Engineer: The target is ferrous iron transport protein A from a Cloacimonadota bacterium, possibly one domain of it. The site spans helices, strands and loops.

Target sequence: MRNKPLNKGHQHNDNQHHHGQKTIHDLRNGESSEIKDILGGRQFINKAESLGIRKGVKITKVSSQMMHGPVTIKVGQTQIALGHRMANKIIVK

Starting antibody Fv: VH: QVQLQQSRAELARPGASVKMSCKASGYTFTKYSIQWVKQRPGQALEWIGYIDPSSGSTKNNQKFKDKATLTADKSSSTAYMQLSSLTSDDSAVYYCARFYDGFEYWGQGTTLTVSS VL: DIVLTQSPAILSVTPGDSVSLSCRASQSVLILLHWYQQRSHESPRLLITYADFLDSGIPSRFSGNGSGTDFTLNINSVETEDFGMYFCQQMLNITMTFGGGTKLEIK

This is the structural model for those sequences.
């Protein structure tokens, strides 16, 4: 089997606890923090970096009021909305 | 298996209101938002809004702010959309979908026909 | 609002042909663009996220590319099951929008 299936099937539960590490979900609306780490494989990290999301960059949480919808952040002067898979893997200070 | 089962087709008169449902199964209902989408025959998809079933909080496309009211019932794992003050422009298929990175799971659609 | 313009509106092909469908955004959406397929009388089906990530279970004959304002969905060797509508969707901000669609039909 040449293409390994991602564990996507019938479960989209990436709500893994990261050993007490703070993710962008833990930021309050309007709160800024510095990206400490980006979890995941090379392909995923490359995608985050193409959005300006990389270790050491300051981000600001614009909205997310625990609505289980897209998470909006500001990176530099750009606002972007992230899906849960990407948001869950962005570790902040 | 994730499934979103939508209610049956509706026939309504102008000025009336209808409430359609989207029953979720195969996952924890309160962990994912339910998105709503409109599609007129042969036309593009229009995003209506979404609801967070855990809190009942919603976000609507401004275009549908006064048209669509989104609610959810945790005990029945069912999301609802009420469309008010119906006109012929509201005749469309309406979909519910579950969000994660995009809209990965969709209901089968509910057709609304508004005729005088 | 961010407008997505898809072209062509209709693309008539024979099974086995390879095709490219265009989606252009009125402003940069970075790589925050997704593609959906909708066969006749069916619900939409997610094909691609973030411009080029193939969703689980989607055949490898589908691929995407692009960033910023210009995006392409490619189908190598169209099969009879591929006929239908194709939509792009931007998720740069919380107010999502879809393109007008490209109808892929049998010649």
């Amino acid at each position: 089997m040449r293409n390994k299936p991602l564990n996507k099937g019938h479960q989209h539960n990436d709500n893994q606890h990261h050993h007490g590490q703070k993710t962008i979900h833990d930021l309050r609306n309007g709160e800024s923090s510095e990206i400490k780490d980006i979890l995941g494989g090379r392909q995923f990290i490359n995608k985050a970096e193409s959005l300006g999301i990389r270790k050491g960059v300051k981000i600001t949480k614009v909205s997310s009021q625990m609505m289980h919808g897209p998470v909006t952040i500001k990176v530099g002067q750009t606002q972007i909305a992230l899906g849960h898979r990407m948001a869950n893997k962005i570790i902040v200070k | 298996q994730v499934q979103l089962q939508q209610s049956r087709a509706e026939l309504a008169r102008p000025g009336a209101s209808v409430k359609m449902s989207c029953k979720a199964s195969g996952y924890t209902f309160t962990k994912y938002s339910i998105q709503w989408v409109k599609q007129r025959p042969g036309q593009a998809l229009e995003w209506i809004g979404y609801i967070d079933p855990s809190s009942g909080s919603t976000k609507n496309n401004q275009k549908f702010k006064d048209k669509a009211t989104l609610t959810a019932d945790k005990s029945s794992s069912t999301a609802y959309m009420q469309l008010s003050s119906l006109t012929s422009d509201d005749s469309a298929v309406y979909y519910c979908a579950r969000f994660y990175d995009g809209f990965e799971y969709w209901g089968q659609g509910t057709t609304l026909t508004v005729s005088s | 609002d961010i407008v997505l313009t898809q072209s062509p509106a209709i693309l008539s092909v024979t099974p086995g042909d390879s095709v490219s469908l265009s989606c252009r955004a009125s402003q940069s959406v970075l790589i925050l663009l997704h593609w959906y397929q909708q066969r006749s009388h069916e619900s939409p089906r997610l094909l691609i996220t973030y411009a080029d990530f193939l969703d689980s279970g989607i055949p490898s004959r589908f691929s995407g590319n692009g960033s910023g304002t210009d995006f392409t969905l490619n189908i190598n060797s169209v099969e009879t099951e591929d006929f239908g509508m194709y939509f792009c969707q931007q998720m740069l901000n919380i107010t999502m929008t879809f393109g007008g669609g490209t109808k892929l039909e049998i010649k």

Analyst: The structures and binding effects here are computed, not measured. Numbering is sequential along each chain. H: and L: mark the antibody's heavy and light chains, and target residues have no prefix.

Engineer: The first candidate swaps H:glycine 26 to glutamate, H:tyrosine 100 to lysine and L:leucine 32 to valine. H:Gly26 has no lasting contact, H:Tyr100 meets Asp14, His84 and Arg85, and L:Leu32 touches Leu51 and Ile80. Is binding up, down or flat?

Analyst: Down, in the prediction. The pose shifts and L:Val32 meets Pro70 instead. H:Lys100 pairs with Asp14 but loses His84 and sits near Arg85, which may repel it.

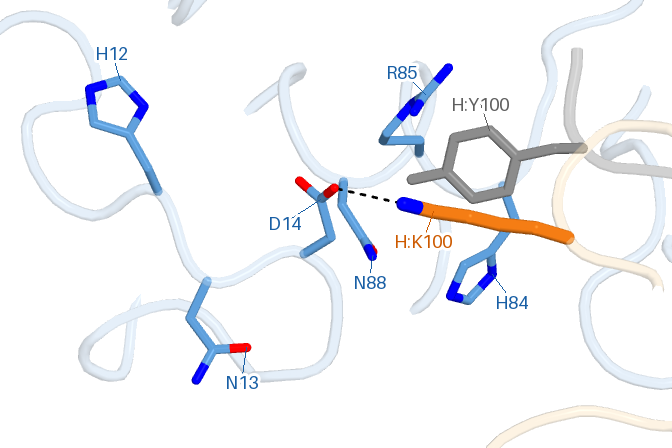
H:tyrosine 100 to lysine near Asp14, His84 and Arg85, with the old side chain gray, the new orange and target residues blue. Each close-up shows one of several predicted models, with close polar atoms joined by dashes; the text follows the consensus of the predictions, so the two can differ.

Engineer: H:Tyr105 hydrogen-bonds to Gly9, and L:Met96 touches Pro70. Would H:tyrosine 105 to arginine, L:leucine 32 to phenylalanine and L:methionine 96 to leucine help or hurt?

Analyst: Hurt badly, by prediction. No reliable arrangement emerges, so contacts cannot explain why.

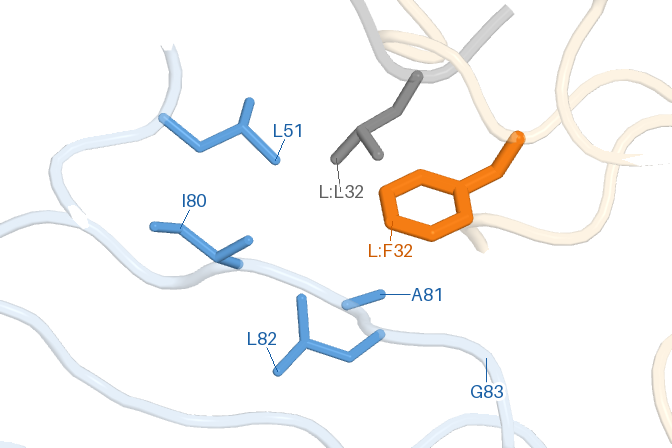
L:leucine 32 to phenylalanine near Leu51 and Ile80.

Engineer: H:Ser57 grazes Met67, and L:Leu30 rests on Leu51. After H:serine 57 to threonine, L:leucine 30 to tyrosine and L:leucine 32 to arginine, does binding go down?

Analyst: Yes, predicted binding falls steeply, with no dependable pose. Arginine may suit the greasy Leu51 and Ile80 patch poorly.

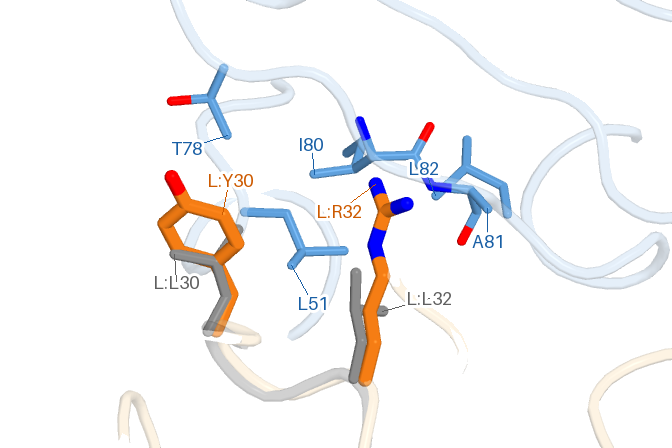
L:leucine 32 to arginine and L:leucine 30 to tyrosine, overlaid on the baseline pose near Leu51 and Ile80.

Engineer: H:Phe99 lies against Gly69, Pro70, Gly83 and His84, and L:Met91 against Pro70. H:serine 57 to tyrosine, H:phenylalanine 99 to glutamate and L:methionine 91 to aspartate: good idea or bad?

Analyst: Bad; expected binding drops sharply. The placement is uncertain, but burying acids around Pro70 is probably costly.

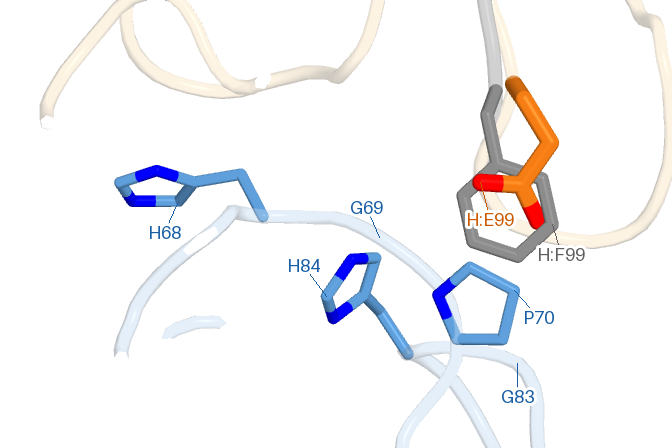
H:phenylalanine 99 to glutamate, overlaid on the baseline pose near Pro70 and His84.

Engineer: H:Lys31 brushes His68, L:Tyr50 touches Met86, and L:Phe53 touches Lys47. What's the verdict on H:lysine 31 to glycine, L:tyrosine 50 to tryptophan and L:phenylalanine 53 to tryptophan?

Analyst: Favourable: predicted binding improves greatly, and this becomes the baseline. In a shifted pose, both tryptophans cover Phe44 and Lys47. L:Trp50 also meets Arg85 and Met86, L:Trp53 reaches Gln43, and H:Gly31 skims His68 and His84. Broader rings plausibly cover these helices better, though no swap is isolated.

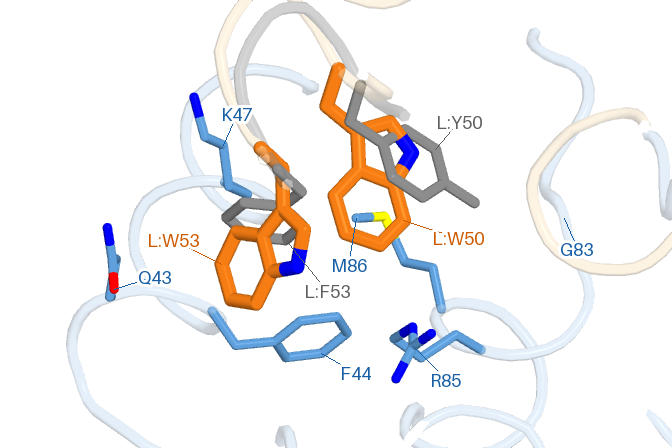
L:tyrosine 50 and L:phenylalanine 53 to tryptophan near Phe44, Lys47 and Met86.

Engineer: H:Asp101 now forms a salt bridge with Arg85, and H:Phe99 keeps its contacts. Up, down or flat after H:phenylalanine 99 to tyrosine and H:aspartate 101 to glutamine?

Analyst: Far down, as modelled. The binder shifts, H:Tyr99 keeps only Pro70, and H:Gln101 meets Gly83 and Met86. Losing the salt bridge and H:Ser33's hydrogen bonds to His68 may be responsible.

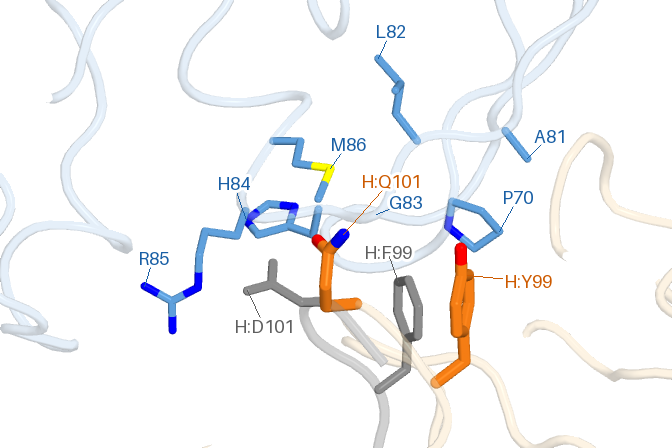
H:phenylalanine 99 to tyrosine and H:aspartate 101 to glutamine near Pro70 and Arg85.

Engineer: H:Tyr100 leans on His84 and Arg85, and L:Ile94 on Pro70. Would H:tyrosine 100 to threonine with L:isoleucine 94 to valine help or hurt?

Analyst: Hurt, the prediction says. L:Val94 retains Pro70. H:Thr100 keeps the backbone bond to His84 but loses the packing, suggesting the ring matters.

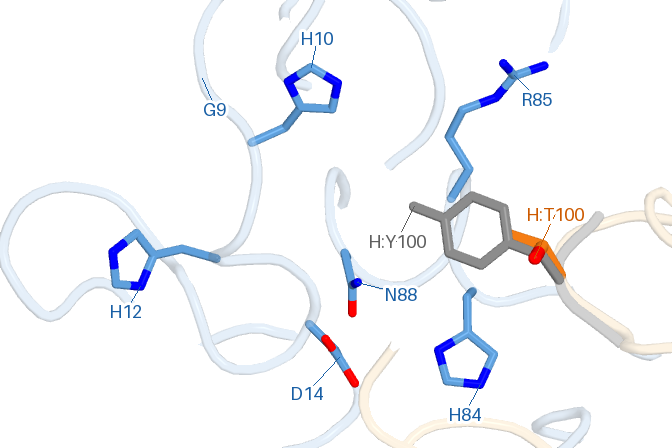
H:tyrosine 100 to threonine near His84 and Arg85.

Engineer: H:Ser57 now touches Met66, while L:Asn93 grazes Ala81. Does binding fall after H:serine 57 to glycine and L:asparagine 93 to threonine?

Analyst: No, predicted binding rises, and both swaps join the baseline. H:Gly57 has no persistent contact, L:Thr93 still grazes Ala81, and L:Leu92 replaces L:Leu32 against Ile80. These contacts don't clearly explain the gain.

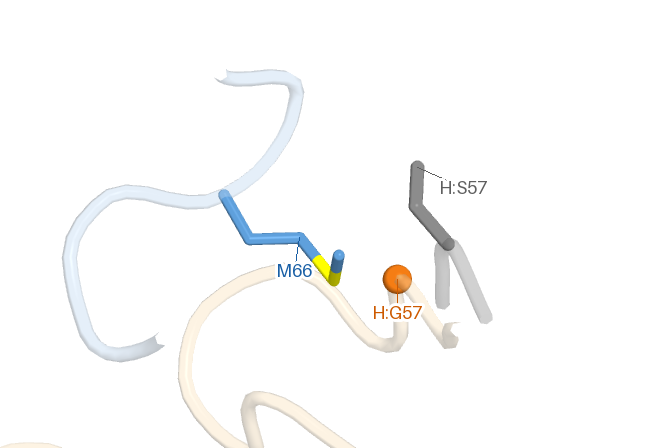
H:serine 57 to glycine near Met66.

Engineer: H:Ser33 hydrogen-bonds to His68's backbone, and H:Asp101 pairs with Arg85. H:serine 33 to alanine plus H:aspartate 101 to glutamine: good idea or bad?

Analyst: Bad; computed binding drops a long way. H:Ala33 bonds backbone to backbone with His68, and H:Gln101 bonds to the backbones of Arg85 and Met86. These apparently cannot replace the hydroxyl and charge.

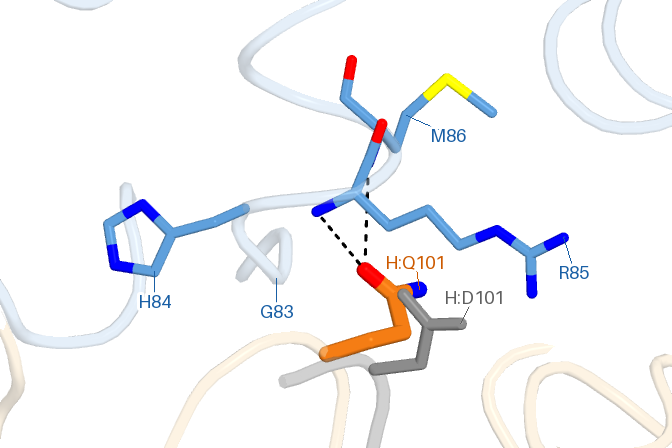
H:aspartate 101 to glutamine near Arg85 and Met86.

Engineer: H:Phe99 still covers Pro70, and L:Ile31 touches Lys47, Ser50 and Leu51. Your verdict on H:phenylalanine 99 to lysine with L:isoleucine 31 to glutamate?

Analyst: Unfavourable, with much weaker predicted binding. The pose moves, H:Lys99 bonds to His68's backbone, and L:Glu31 only skims Leu51, Ile80 and Ala81. Charges probably substitute poorly for nonpolar packing.

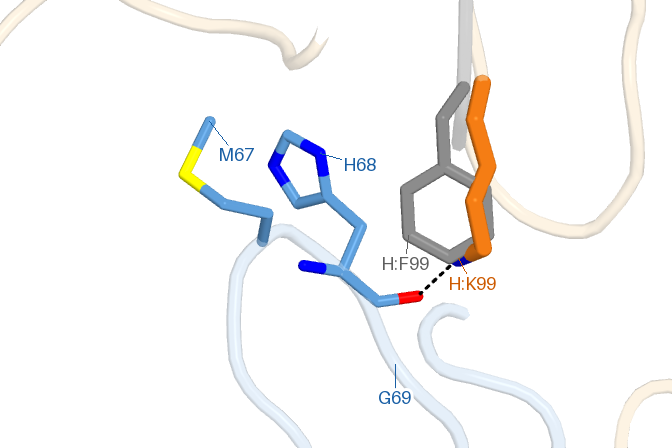
H:phenylalanine 99 to lysine near His68, with the baseline overlaid on the new pose.

Engineer: Take H:serine 33 to alanine, H:phenylalanine 99 to tyrosine and H:aspartate 101 to glutamine, at the contacts with His68, Pro70 and Arg85 respectively. Up, down or flat?

Analyst: Predicted far down, without a trustworthy pose. Removing the hydroxyl and charge may again contribute.

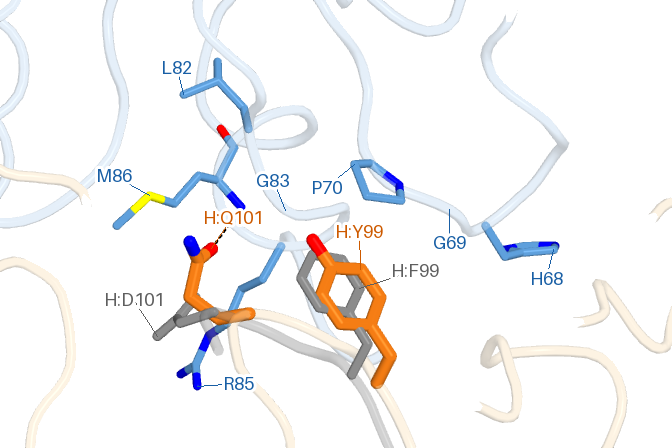
H:phenylalanine 99 to tyrosine and H:aspartate 101 to glutamine near Pro70 and Arg85.

Engineer: At those same His68 and Arg85 contacts, would H:serine 33 to tyrosine and H:aspartate 101 to alanine help or hurt?

Analyst: Hurt severely, as computed, and the placement is unresolved. Alanine cannot form the salt bridge, and tyrosine might crowd the His68 loop.

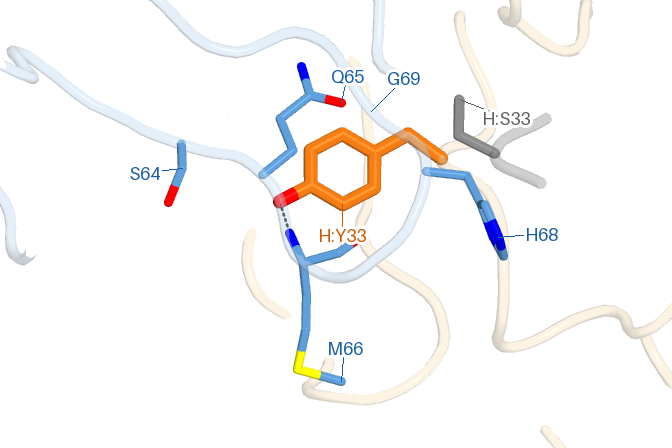
H:serine 33 to tyrosine near Met66 and His68.

Engineer: H:Phe99 touches Gly69, Pro70, Gly83 and His84, while H:Gly102 has no stable contact. Does binding go down with H:phenylalanine 99 to tyrosine and H:glycine 102 to alanine?

Analyst: No, modelled binding goes up, making this the baseline. H:Tyr99 retains Gly69 and Pro70, and H:Ala102 gains no contact. Elsewhere, H:Arg98 reaches His10, H:Tyr100 reaches Gly9, and H:Asp52 bonds to His68's backbone, so the loops may settle better. The earlier losses with H:Tyr99 may therefore reflect its companion swaps.

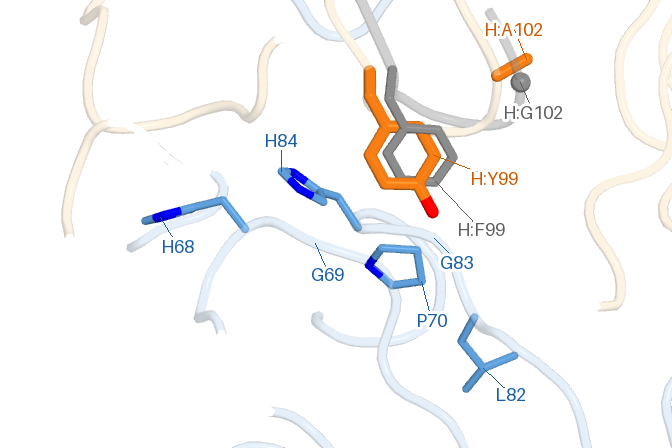
H:phenylalanine 99 to tyrosine and H:glycine 102 to alanine, with Gly69 and Pro70.

Engineer: H:Glu104 brushes Lys8, while L:Trp50 and L:Trp53 both cover Leu6, Phe44 and Lys47. H:glutamate 104 to aspartate, L:tryptophan 50 to tyrosine and L:tryptophan 53 to methionine: good idea or bad?

Analyst: Bad; predicted affinity plunges and the pose shifts. H:Asp104 holds no contact. L:Tyr50 and L:Met53 keep Lys47 but lose Leu6 and Phe44, again suggesting this surface prefers broad rings.

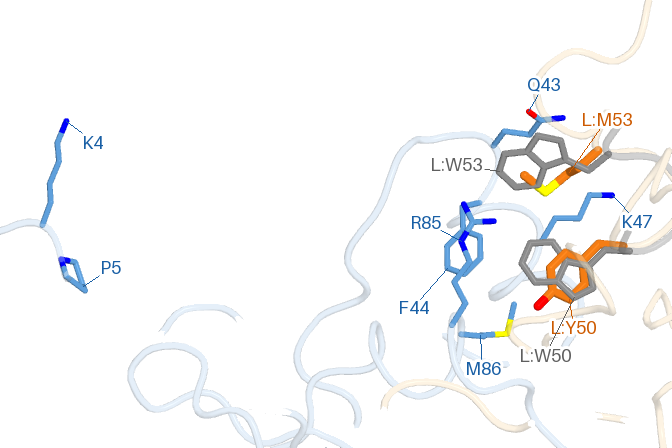
L:tryptophan 50 to tyrosine and L:tryptophan 53 to methionine near Phe44 and Lys47.

Engineer: H:Gly31 skims Asp14, Asn15, His68 and His84, and H:Asp101 still pairs with Arg85. What's the verdict on H:glycine 31 to tryptophan and H:aspartate 101 to tryptophan?

Analyst: Unfavourable, with far weaker expected binding and no credible pose. Added bulk and the missing charge are plausible causes.

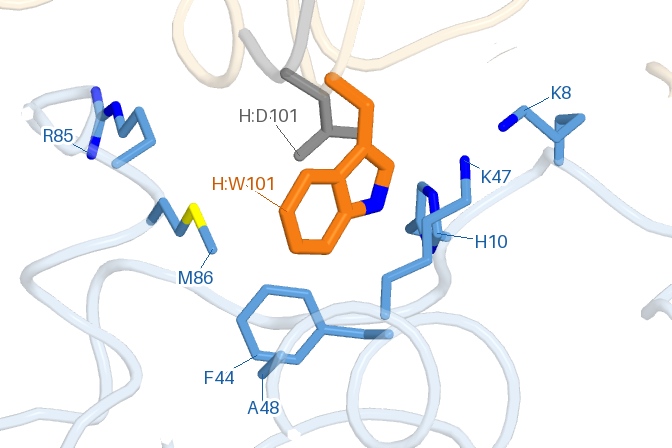
H:aspartate 101 to tryptophan near Phe44, Arg85 and Met86.

Engineer: Which design comes out best?

Analyst: The baseline carrying H:Gly31, H:Gly57, H:Tyr99, H:Ala102, L:Trp50, L:Trp53 and L:Thr93. Its predicted binding far exceeds the starting design's, and its interface is confidently modelled.

Its sequence: VH: QVQLQQSRAELARPGASVKMSCKASGYTFTGYSIQWVKQRPGQALEWIGYIDPSSGGTKNNQKFKDKATLTADKSSSTAYMQLSSLTSDDSAVYYCARYYDAFEYWGQGTTLTVSS VL: DIVLTQSPAILSVTPGDSVSLSCRASQSVLILLHWYQQRSHESPRLLITWADWLDSGIPSRFSGNGSGTDFTLNINSVETEDFGMYFCQQMLTITMTFGGGTKLEIK

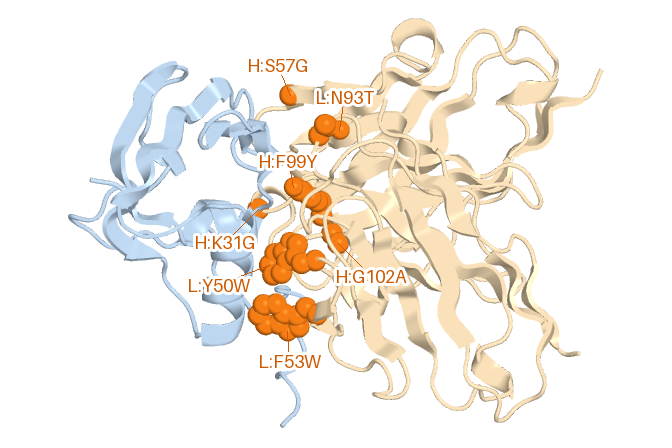
The final complex, with the target pale blue, the binder pale orange and changed side chains as orange spheres.

Engineer: So what does this target want?

Analyst: The predictions favour broad aromatics, L:Trp50 and L:Trp53, over Phe44 and Lys47, and aliphatic L:Leu30, L:Ile31 and L:Leu32 around Leu51. They favour a ring like H:Tyr99 against Pro70, H:Tyr100 along His84 and Arg85, and acidic H:Asp101 paired with Arg85. Small polar H:Ser33, H:Asp52 and H:Ser54 hold the His68 loop.

Every candidate combines swaps, so individual roles remain inferences. Still, the predictions argue against placing charges on the nonpolar patches, shrinking those aromatic contacts, or giving up the aspartate that meets Arg85.